Mutating a nanobody against a bacterial GIY-YIG protein

The target is a bacterial GIY-YIG domain-containing protein: MNEAILYILYSPLHKAIKIGISDISGRRFASHRTKGWILIKYWHFFERDKARQVESIVLNTLRQRHGHFLDKADMPQNGYTETFDASKITRRALIRMVNKAIKES

The starting nanobody, numbered sequentially along its chain: EVQLVESGGGLVQAGGSLRLSCAASGSTFRLGIGRWYRQAPGKQRELVASINPEGRIYYVDSVKGRFTISRDNAENTLYLQMNSLKPEDTAVYYCWDVFVRRSFKEYWGQGTQVTVSS

Structure prediction before any mutation:
């Protein structure tokens, strides 16, 4: 079993929201938490490839509509290309996108 | 402080049934991804069953159709119903959970012995 968690984070500092994938230990999520990112919601997948499919669908939709929000100077750790302006996309809307992508994949 | 406490283990004859319970203590924590593991003498600990917050379930092939994992979110309790027990199921059974509040932290129960006699 090669499982994964897909997560949504919020940064009060940057007013940004992000989506990402971590292994079951949550190590990648923990790295972002030390930089002030707050967990909004996560989804567990028994198969990592399904988590990647869902993430890809959501990221493609978001990038087409918003582009990424933070650059490397704002977020020196990895993942800045997966960030979005929290004033342009609500937590509820992002959760709905993920749930819809789960149904379609 | 979070503690997982297993109960329901014991000695049973082959073909019998046992129900394991795992109660999570700590008023601020909720069950996340719940699992049962087992470890037979001289063997590595192995996954038995897993249930996620979405309600999706995984079983290892050796227990499919015989074991049922479930959870009660109101009571913060994880269950394993074990039917048609075999001597090969003899092991210490461990509850495992990842609590998701501020971090993904895993917690283990102390283990409960299940012994299946022929």
């Amino acid at each position: 079993m090669n499982e994964a968690i897909l997560y949504i984070l919020y940064s009060p500092l940057h007013k940004a929201i992000k989506i990402g994938i971590s292994d079951i230990s949550g190590r990648r999520f923990a790295s972002h938490r030390t930089k002030g990112w707050i967990l909004i919601k996560y989804w567990h997948f028994f198969e990592r490839d399904k988590a990647r499919q869902v993430e890809s669908i959501v990221l493609n939709t978001l990038r087409q509509r918003h582009g990424h929000f933070l650059d490397k100077a704002d977020m020196p750790q990895n993942g800045y290309t997966e960030t979005f302006d929290a004033s342009k996309i609500t937590r509820r809307a992002l959760i709905r996108m993920v749930n819809k992508a789960i149904k379609e994949s | 402080e979070v503690q997982l406490v297993e109960s329901g283990g014991g000695l049973v004859q082959a073909g019998g049934s046992l129900r394991l319970s795992c109660a999570a203590s700590g008023s601020t924590f909720r069950l996340g991804i719940g699992r049962w593991y087992r470890q037979a003498p001289g063997k590595q600990r192995e996954l038995v069953a897993s249930i996620n917050p979405e309600g999706r379930i995984y079983y290892v092939d050796s227990v499919k159709g015989r074991f049922t994992i479930s959870r009660d979110n109101a009571e913060n309790t994880l269950y394993l119903q074990m039917n048609s027990l075999k001597p090969e199921d003899t092991a210490v059974y461990y509850c495992w959970d990842v609590f998701v509040r501020r971090s993904f932290k895993e917690y283990w129960g102390q283990g409960t012995q299940v012994t299946v006699s022929s």

All structures and outcomes here are computed predictions, and none has been tested experimentally.

Step 1. Binder Arg102, in CDR3, makes a backbone hydrogen bond to target Arg33, bringing like charges close. What does R102H do to predicted affinity?

Prediction: Nothing meaningful. His102 has no lasting target contact, while binder Glu54 gains a hydrogen bond to the target's His44 backbone. Reduced repulsion may offset the lost bond. The starting sequence remains the working design, the one each mutation is made on and compared with.

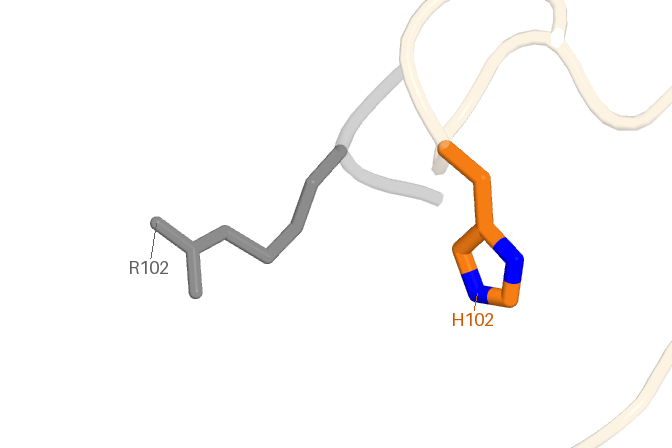
R102H, with the old binder laid onto the new pose, shows the old side chain in gray and the new in orange, with no target residue (blue in other close-ups) near enough to draw. These views use one predicted model apiece and draw its polar contacts as dashes; the text follows the consensus of the predictions, so the two can differ.

Step 2. Binder Gly32, in CDR1, only grazes target Tyr42. Is G32Q predicted to be better, worse or equivalent?

Prediction: Better. Gln32 hydrogen-bonds to Tyr42, and binder framework residue Leu47 now rests against target Met1. Glutamine's long polar side chain probably helps by reaching a partner that glycine cannot. G32Q joins the working design.

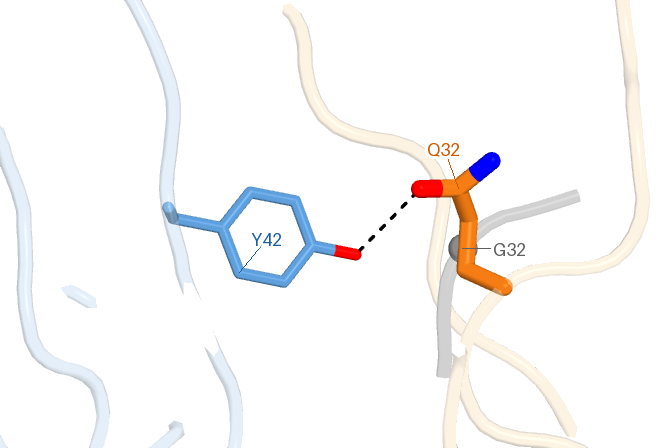
G32Q beside target Tyr42.

Step 3. Binder Phe104, in CDR3, lies against target Ile5, Ser25, Gly26 and Tyr42. Would F104W make a stronger or weaker binder in the model?

Prediction: Neither. Trp104 trades Ser25 for target Ile24 and Phe29 and hydrogen-bonds to the Ile24 backbone, but binder Ile33 loses contact with Ile24. The pocket seems to accept either aromatic. Phe104 stays.

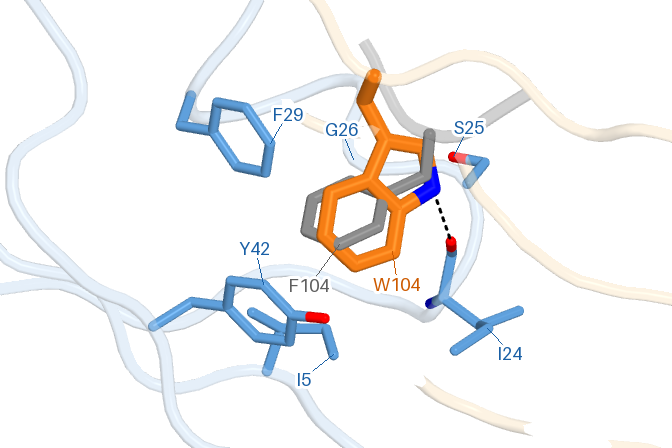
F104W among target Ile5, Ile24, Ser25, Gly26, Phe29 and Tyr42.

Step 4. Binder Arg102 now packs against target Arg33. Would switching to R102K improve predicted binding?

Prediction: No, it is a lateral move and is not kept. Lys102 retains the positive charge and only brushes target Phe29, Ala30 and Arg33, suggesting that arginine's packing adds little.

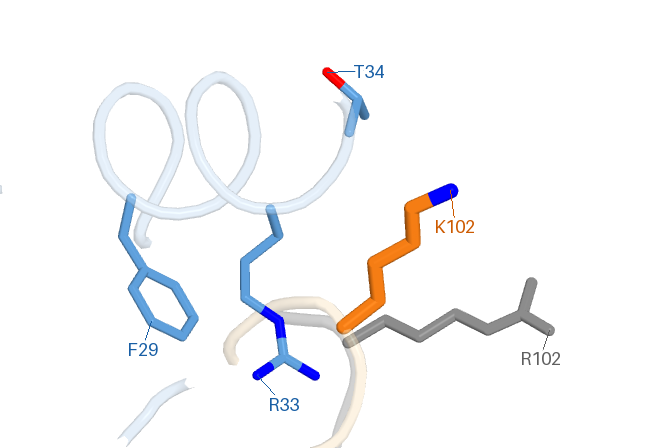
R102K near target Phe29, Arg33 and Thr34.

Step 5. Binder Arg56, in CDR2, leans on target Phe46. Would R56G be expected to give a better binder?

Prediction: No, an equivalent one. Gly56 hardly reaches Phe46, and binder Ile33 leaves target Ile24. The arginine side chain appears dispensable, though the working design keeps it.

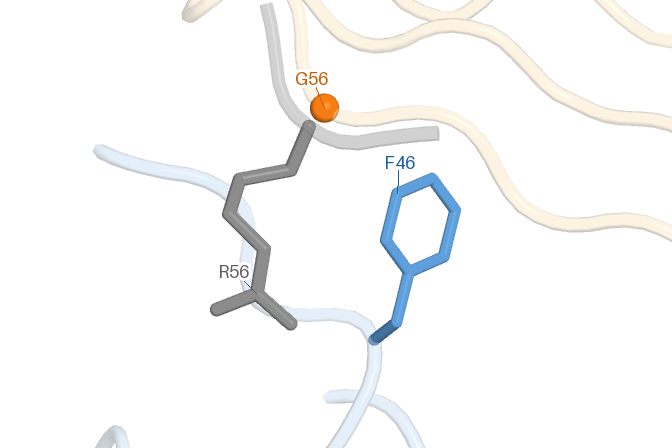
R56G beside target Phe46.

Step 6. Binder Ile57, in CDR2, makes glancing contact with target Phe46. What does I57V do to predicted affinity?

Prediction: It holds steady. Val57 is just as peripheral, so the missing carbon probably has little role in the interface. Ile57 stays.

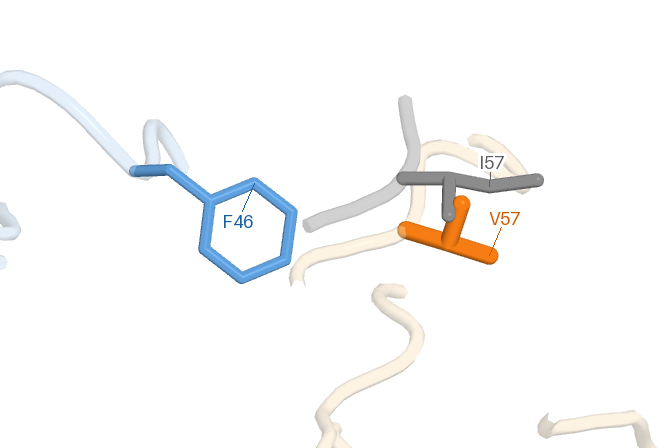
I57V near target Phe46.

Step 7. Binder Arg35, in CDR1, forms a salt bridge with target Glu3. Is R35V predicted to be better, worse or equivalent?

Prediction: Much worse, and the complex can no longer be modelled reliably. Short, uncharged valine cannot pair with a carboxylate, so the salt bridge is probably an anchor. Arg35 stays.

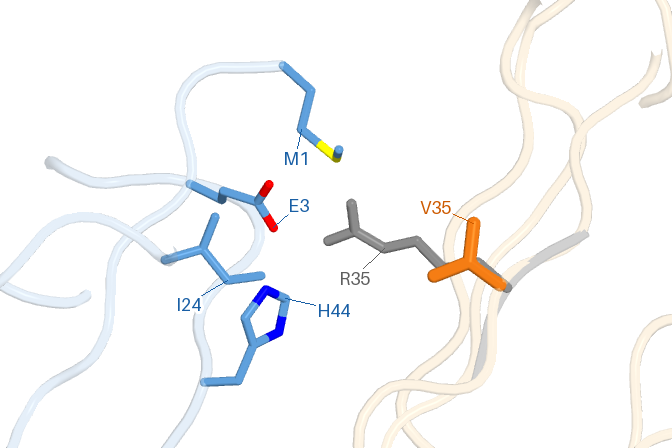
R35V, laid onto the earlier design's pose, near target Met1, Glu3, Ile24 and His44.

Step 8. Binder Ser103, in CDR3, skims target Phe29. Would S103V make a stronger or weaker binder in the model?

Prediction: Neither, so Ser103 stays. Val103 only grazes Phe29, Ala30 and Arg33 on the target helix, perhaps being too short to settle against them. Binder Ile33 and Phe104 lose contact with target Ile24 and Gly26, respectively.

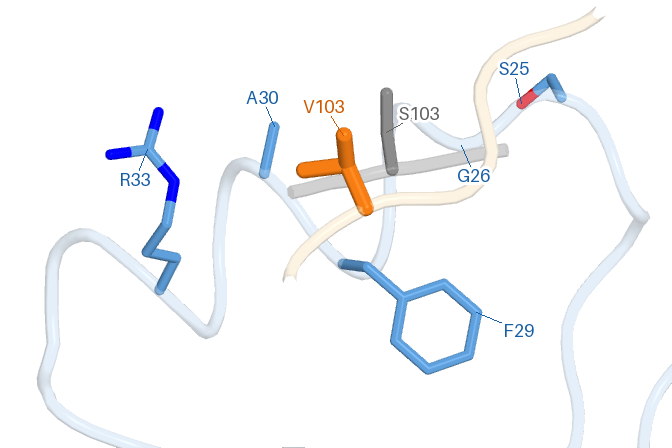
S103V near target Ser25, Gly26, Phe29, Ala30 and Arg33.

Step 9. In CDR3, binder Ser103 sits at the edge of target Phe29, and Glu106 has no consistent partner. Would switching to S103T/E106S improve predicted binding?

Prediction: No, the two designs are comparable. Thr103 still skims Phe29 and Ser106 finds no partner, although binder Gln32 adds packing with target Tyr42. Neither new side chain appears to engage the target much, and neither is kept.

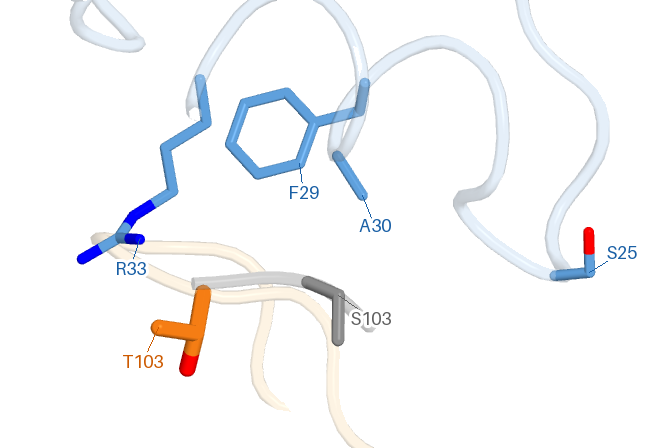
S103T near target Ser25, Phe29, Ala30 and Arg33.

Step 10. Binder Gly55, in CDR2, has no regular target contact, while Val100, in CDR3, rests on target Tyr42. Would G55D/V100I be expected to give a better binder?

Prediction: No, an equivalent one. Asp55 stays clear of the target, and Ile100 reaches target Leu39 as well as Tyr42. Binder Gln32 adds packing with Tyr42, while binder Ile33 loses target Ile24. These small shifts may cancel, and the pair is set aside.

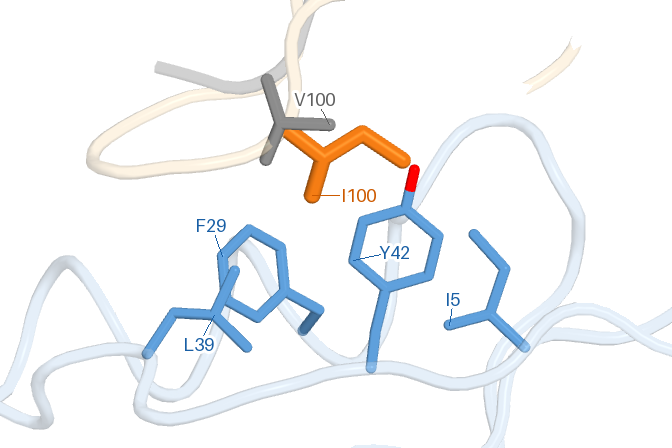
V100I among target Ile5, Phe29, Leu39 and Tyr42.

Step 11. Binder Asn52, in CDR2, hydrogen-bonds to both the backbone and side chain of target His44, and packs against His44 and Phe46. What does N52V do to predicted affinity?

Prediction: Lowers it sharply. Val52 keeps the packing but can form neither hydrogen bond, which likely explains the drop. Binder Arg56 leaves Phe46 and bonds to the His44 backbone, without rescuing the design. Asn52 stays.

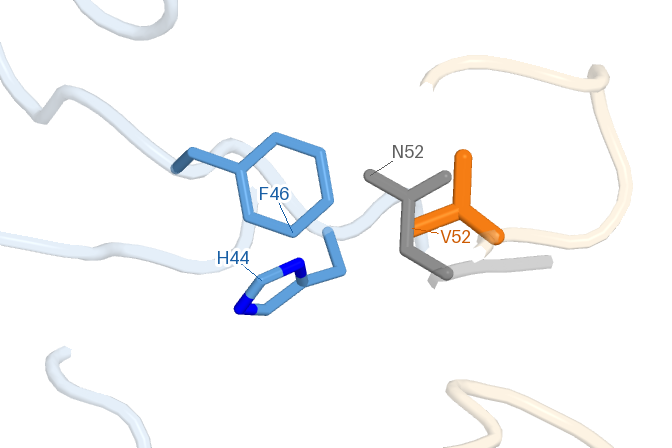
N52V beside target His44 and Phe46.

Step 12. Binder Val100 and Phe104 both touch target Tyr42, with Phe104 also meeting target Ile5, Ser25 and Gly26. Is V100I/F104W predicted to be better, worse or equivalent?

Prediction: Equivalent. Ile100 holds on to Tyr42, while Trp104 exchanges it for packing and a backbone hydrogen bond with target Ile24, which binder Ile33 again loses. Extra bulk seems merely to redistribute contacts. Neither mutation is kept.

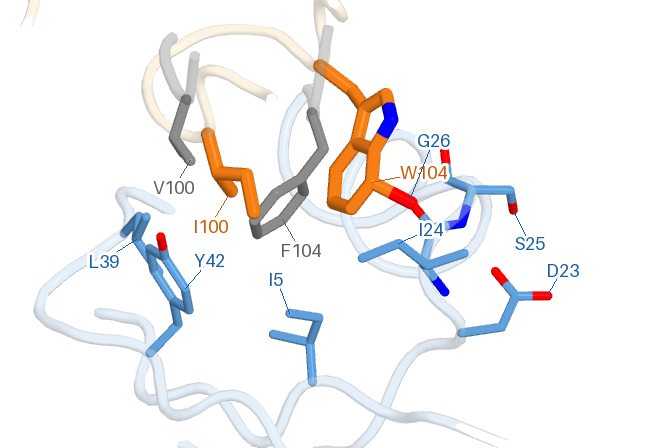
V100I/F104W among target Ile5, Ile24, Ser25, Gly26, Leu39 and Tyr42.

Step 13. Binder Arg102 still lies against target Arg33. Would R102G make a stronger or weaker binder in the model?

Prediction: Neither. Gly102 makes only faint contact with target Phe29, Ala30 and Arg33. With histidine and lysine also neutral, this side chain seems to matter little. Arg102 remains.

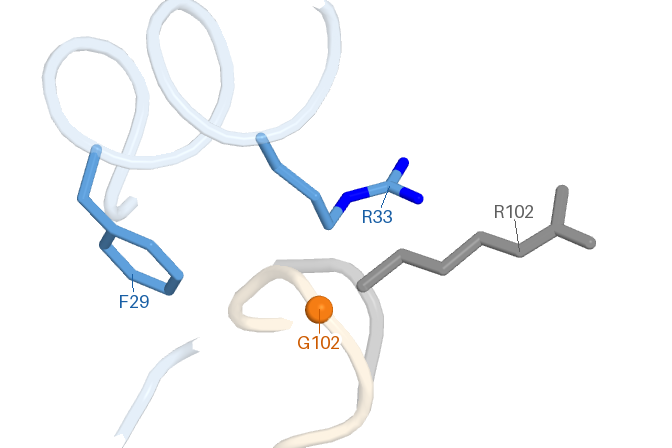
R102G near target Phe29 and Arg33.

Step 14. Binder Gln32 hydrogen-bonds to target Tyr42. Would switching to Q32I improve predicted binding?

Prediction: No, it is a major setback, leaving no trustworthy pose. Isoleucine cannot make the hydrogen bond, but glycine lacked it too and still docked. A bulky, nonpolar side chain branched near the backbone may also crowd the site or distort CDR1. Gln32 stays.

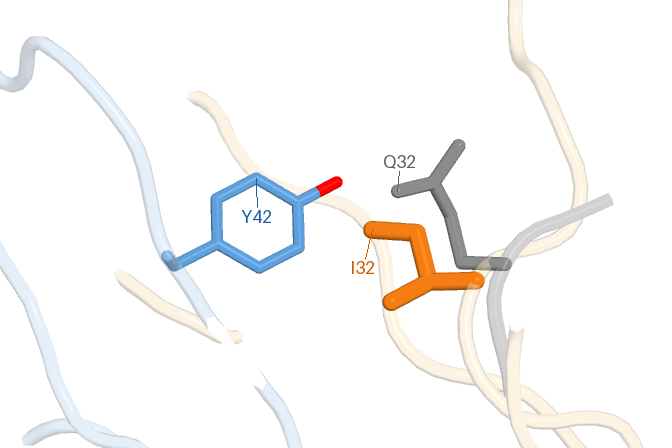
Q32I beside target Tyr42.

Step 15. Binder Arg56 packs against target Phe46. Would R56I be expected to give a better binder?

Prediction: No, an equivalent one. Ile56 meets the same ring and reaches nothing new, so nonpolar character alone seems insufficient for a gain. Arg56 stays.

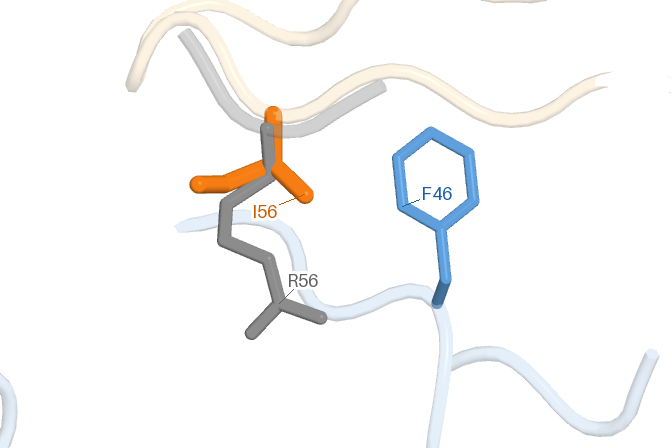
R56I beside target Phe46.

Step 16. In CDR2, binder Asn52 hydrogen-bonds to target His44 and packs against it and Phe46, while binder Pro53 rests on target Tyr42. What does N52K/P53G do to predicted affinity?

Prediction: Lowers it greatly, and no dependable pose emerges. Lysine is unlikely to reproduce asparagine's bonds, and glycine may loosen a loop that proline stiffens. Step 11 makes position 52 a suspect, but the effects cannot be separated. Both mutations are dropped.

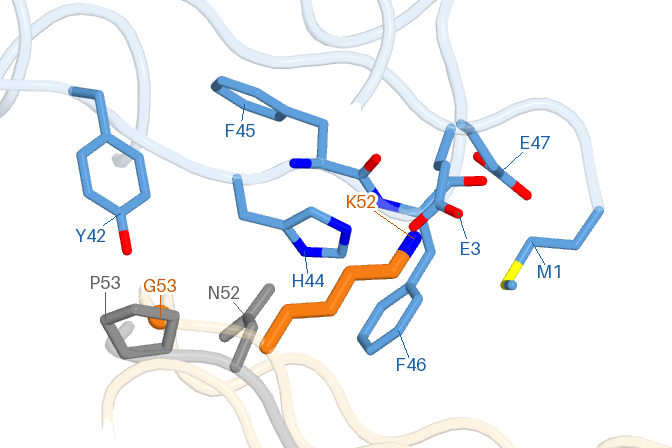
N52K/P53G, laid onto the earlier design's pose, near target residues including Tyr42, His44, Phe45 and Phe46.

Step 17. Binder Arg56 leans on target Phe46, and binder Ser103 just reaches target Phe29. Is R56W/S103L predicted to be better, worse or equivalent?

Prediction: Better. Trp56 spreads across target Phe45, Phe46 and Ile102, and Leu103 settles against target Phe29, Ala30 and Arg33. Binder Ile33 and Phe104 lose target Ile24 and Gly26, respectively. The larger hydrophobic side chains plausibly bury surface that earlier substitutions miss, but neither is tested alone, so the credit belongs to the pair. Both join the working design.

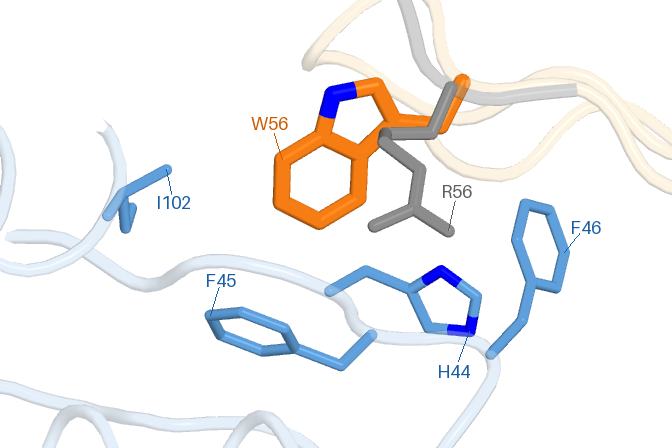
R56W among target His44, Phe45, Phe46 and Ile102.

The best design overall is G32Q/R56W/S103L, which has a confidently modelled interface and is predicted to bind far better than the start: EVQLVESGGGLVQAGGSLRLSCAASGSTFRLQIGRWYRQAPGKQRELVASINPEGWIYYVDSVKGRFTISRDNAENTLYLQMNSLKPEDTAVYYCWDVFVRRLFKEYWGQGTQVTVSS

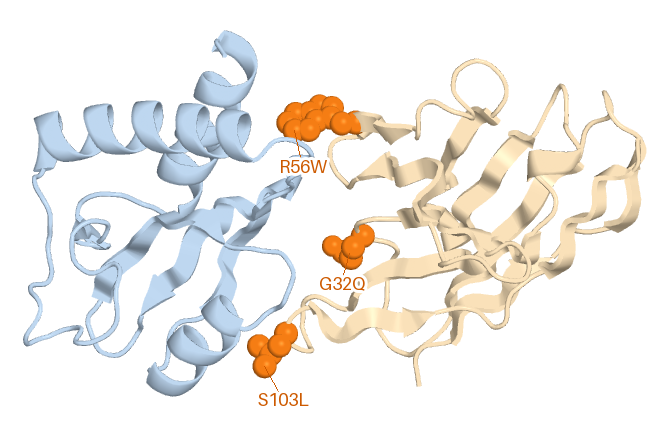
The final complex, with the target pale blue, the binder pale orange and side chains that differ from the start as orange spheres.

For this target, the predictions favor three polar anchors on the binder: Arg35 for the salt bridge to target Glu3, Asn52 for hydrogen bonds to target His44, and Gln32 for a hydrogen bond to target Tyr42. A branched hydrophobic replacement at any of them sharply lowers predicted binding and is best avoided, as is N52K/P53G.

Around these anchors, the predictions favor hydrophobic packing. Binder position 104 takes either phenylalanine or tryptophan beside target Ile5, and position 100 takes valine or isoleucine against target Tyr42. The modelled gain in packing comes from Trp56 on the target's Phe45, Phe46 and Ile102 patch together with Leu103 on its Phe29, Ala30 and Arg33 helix, whereas the smaller replacements tried there are neutral. Binder positions 55, 57, 102 and 106 tolerate the mutations tried but show no predicted benefit from them.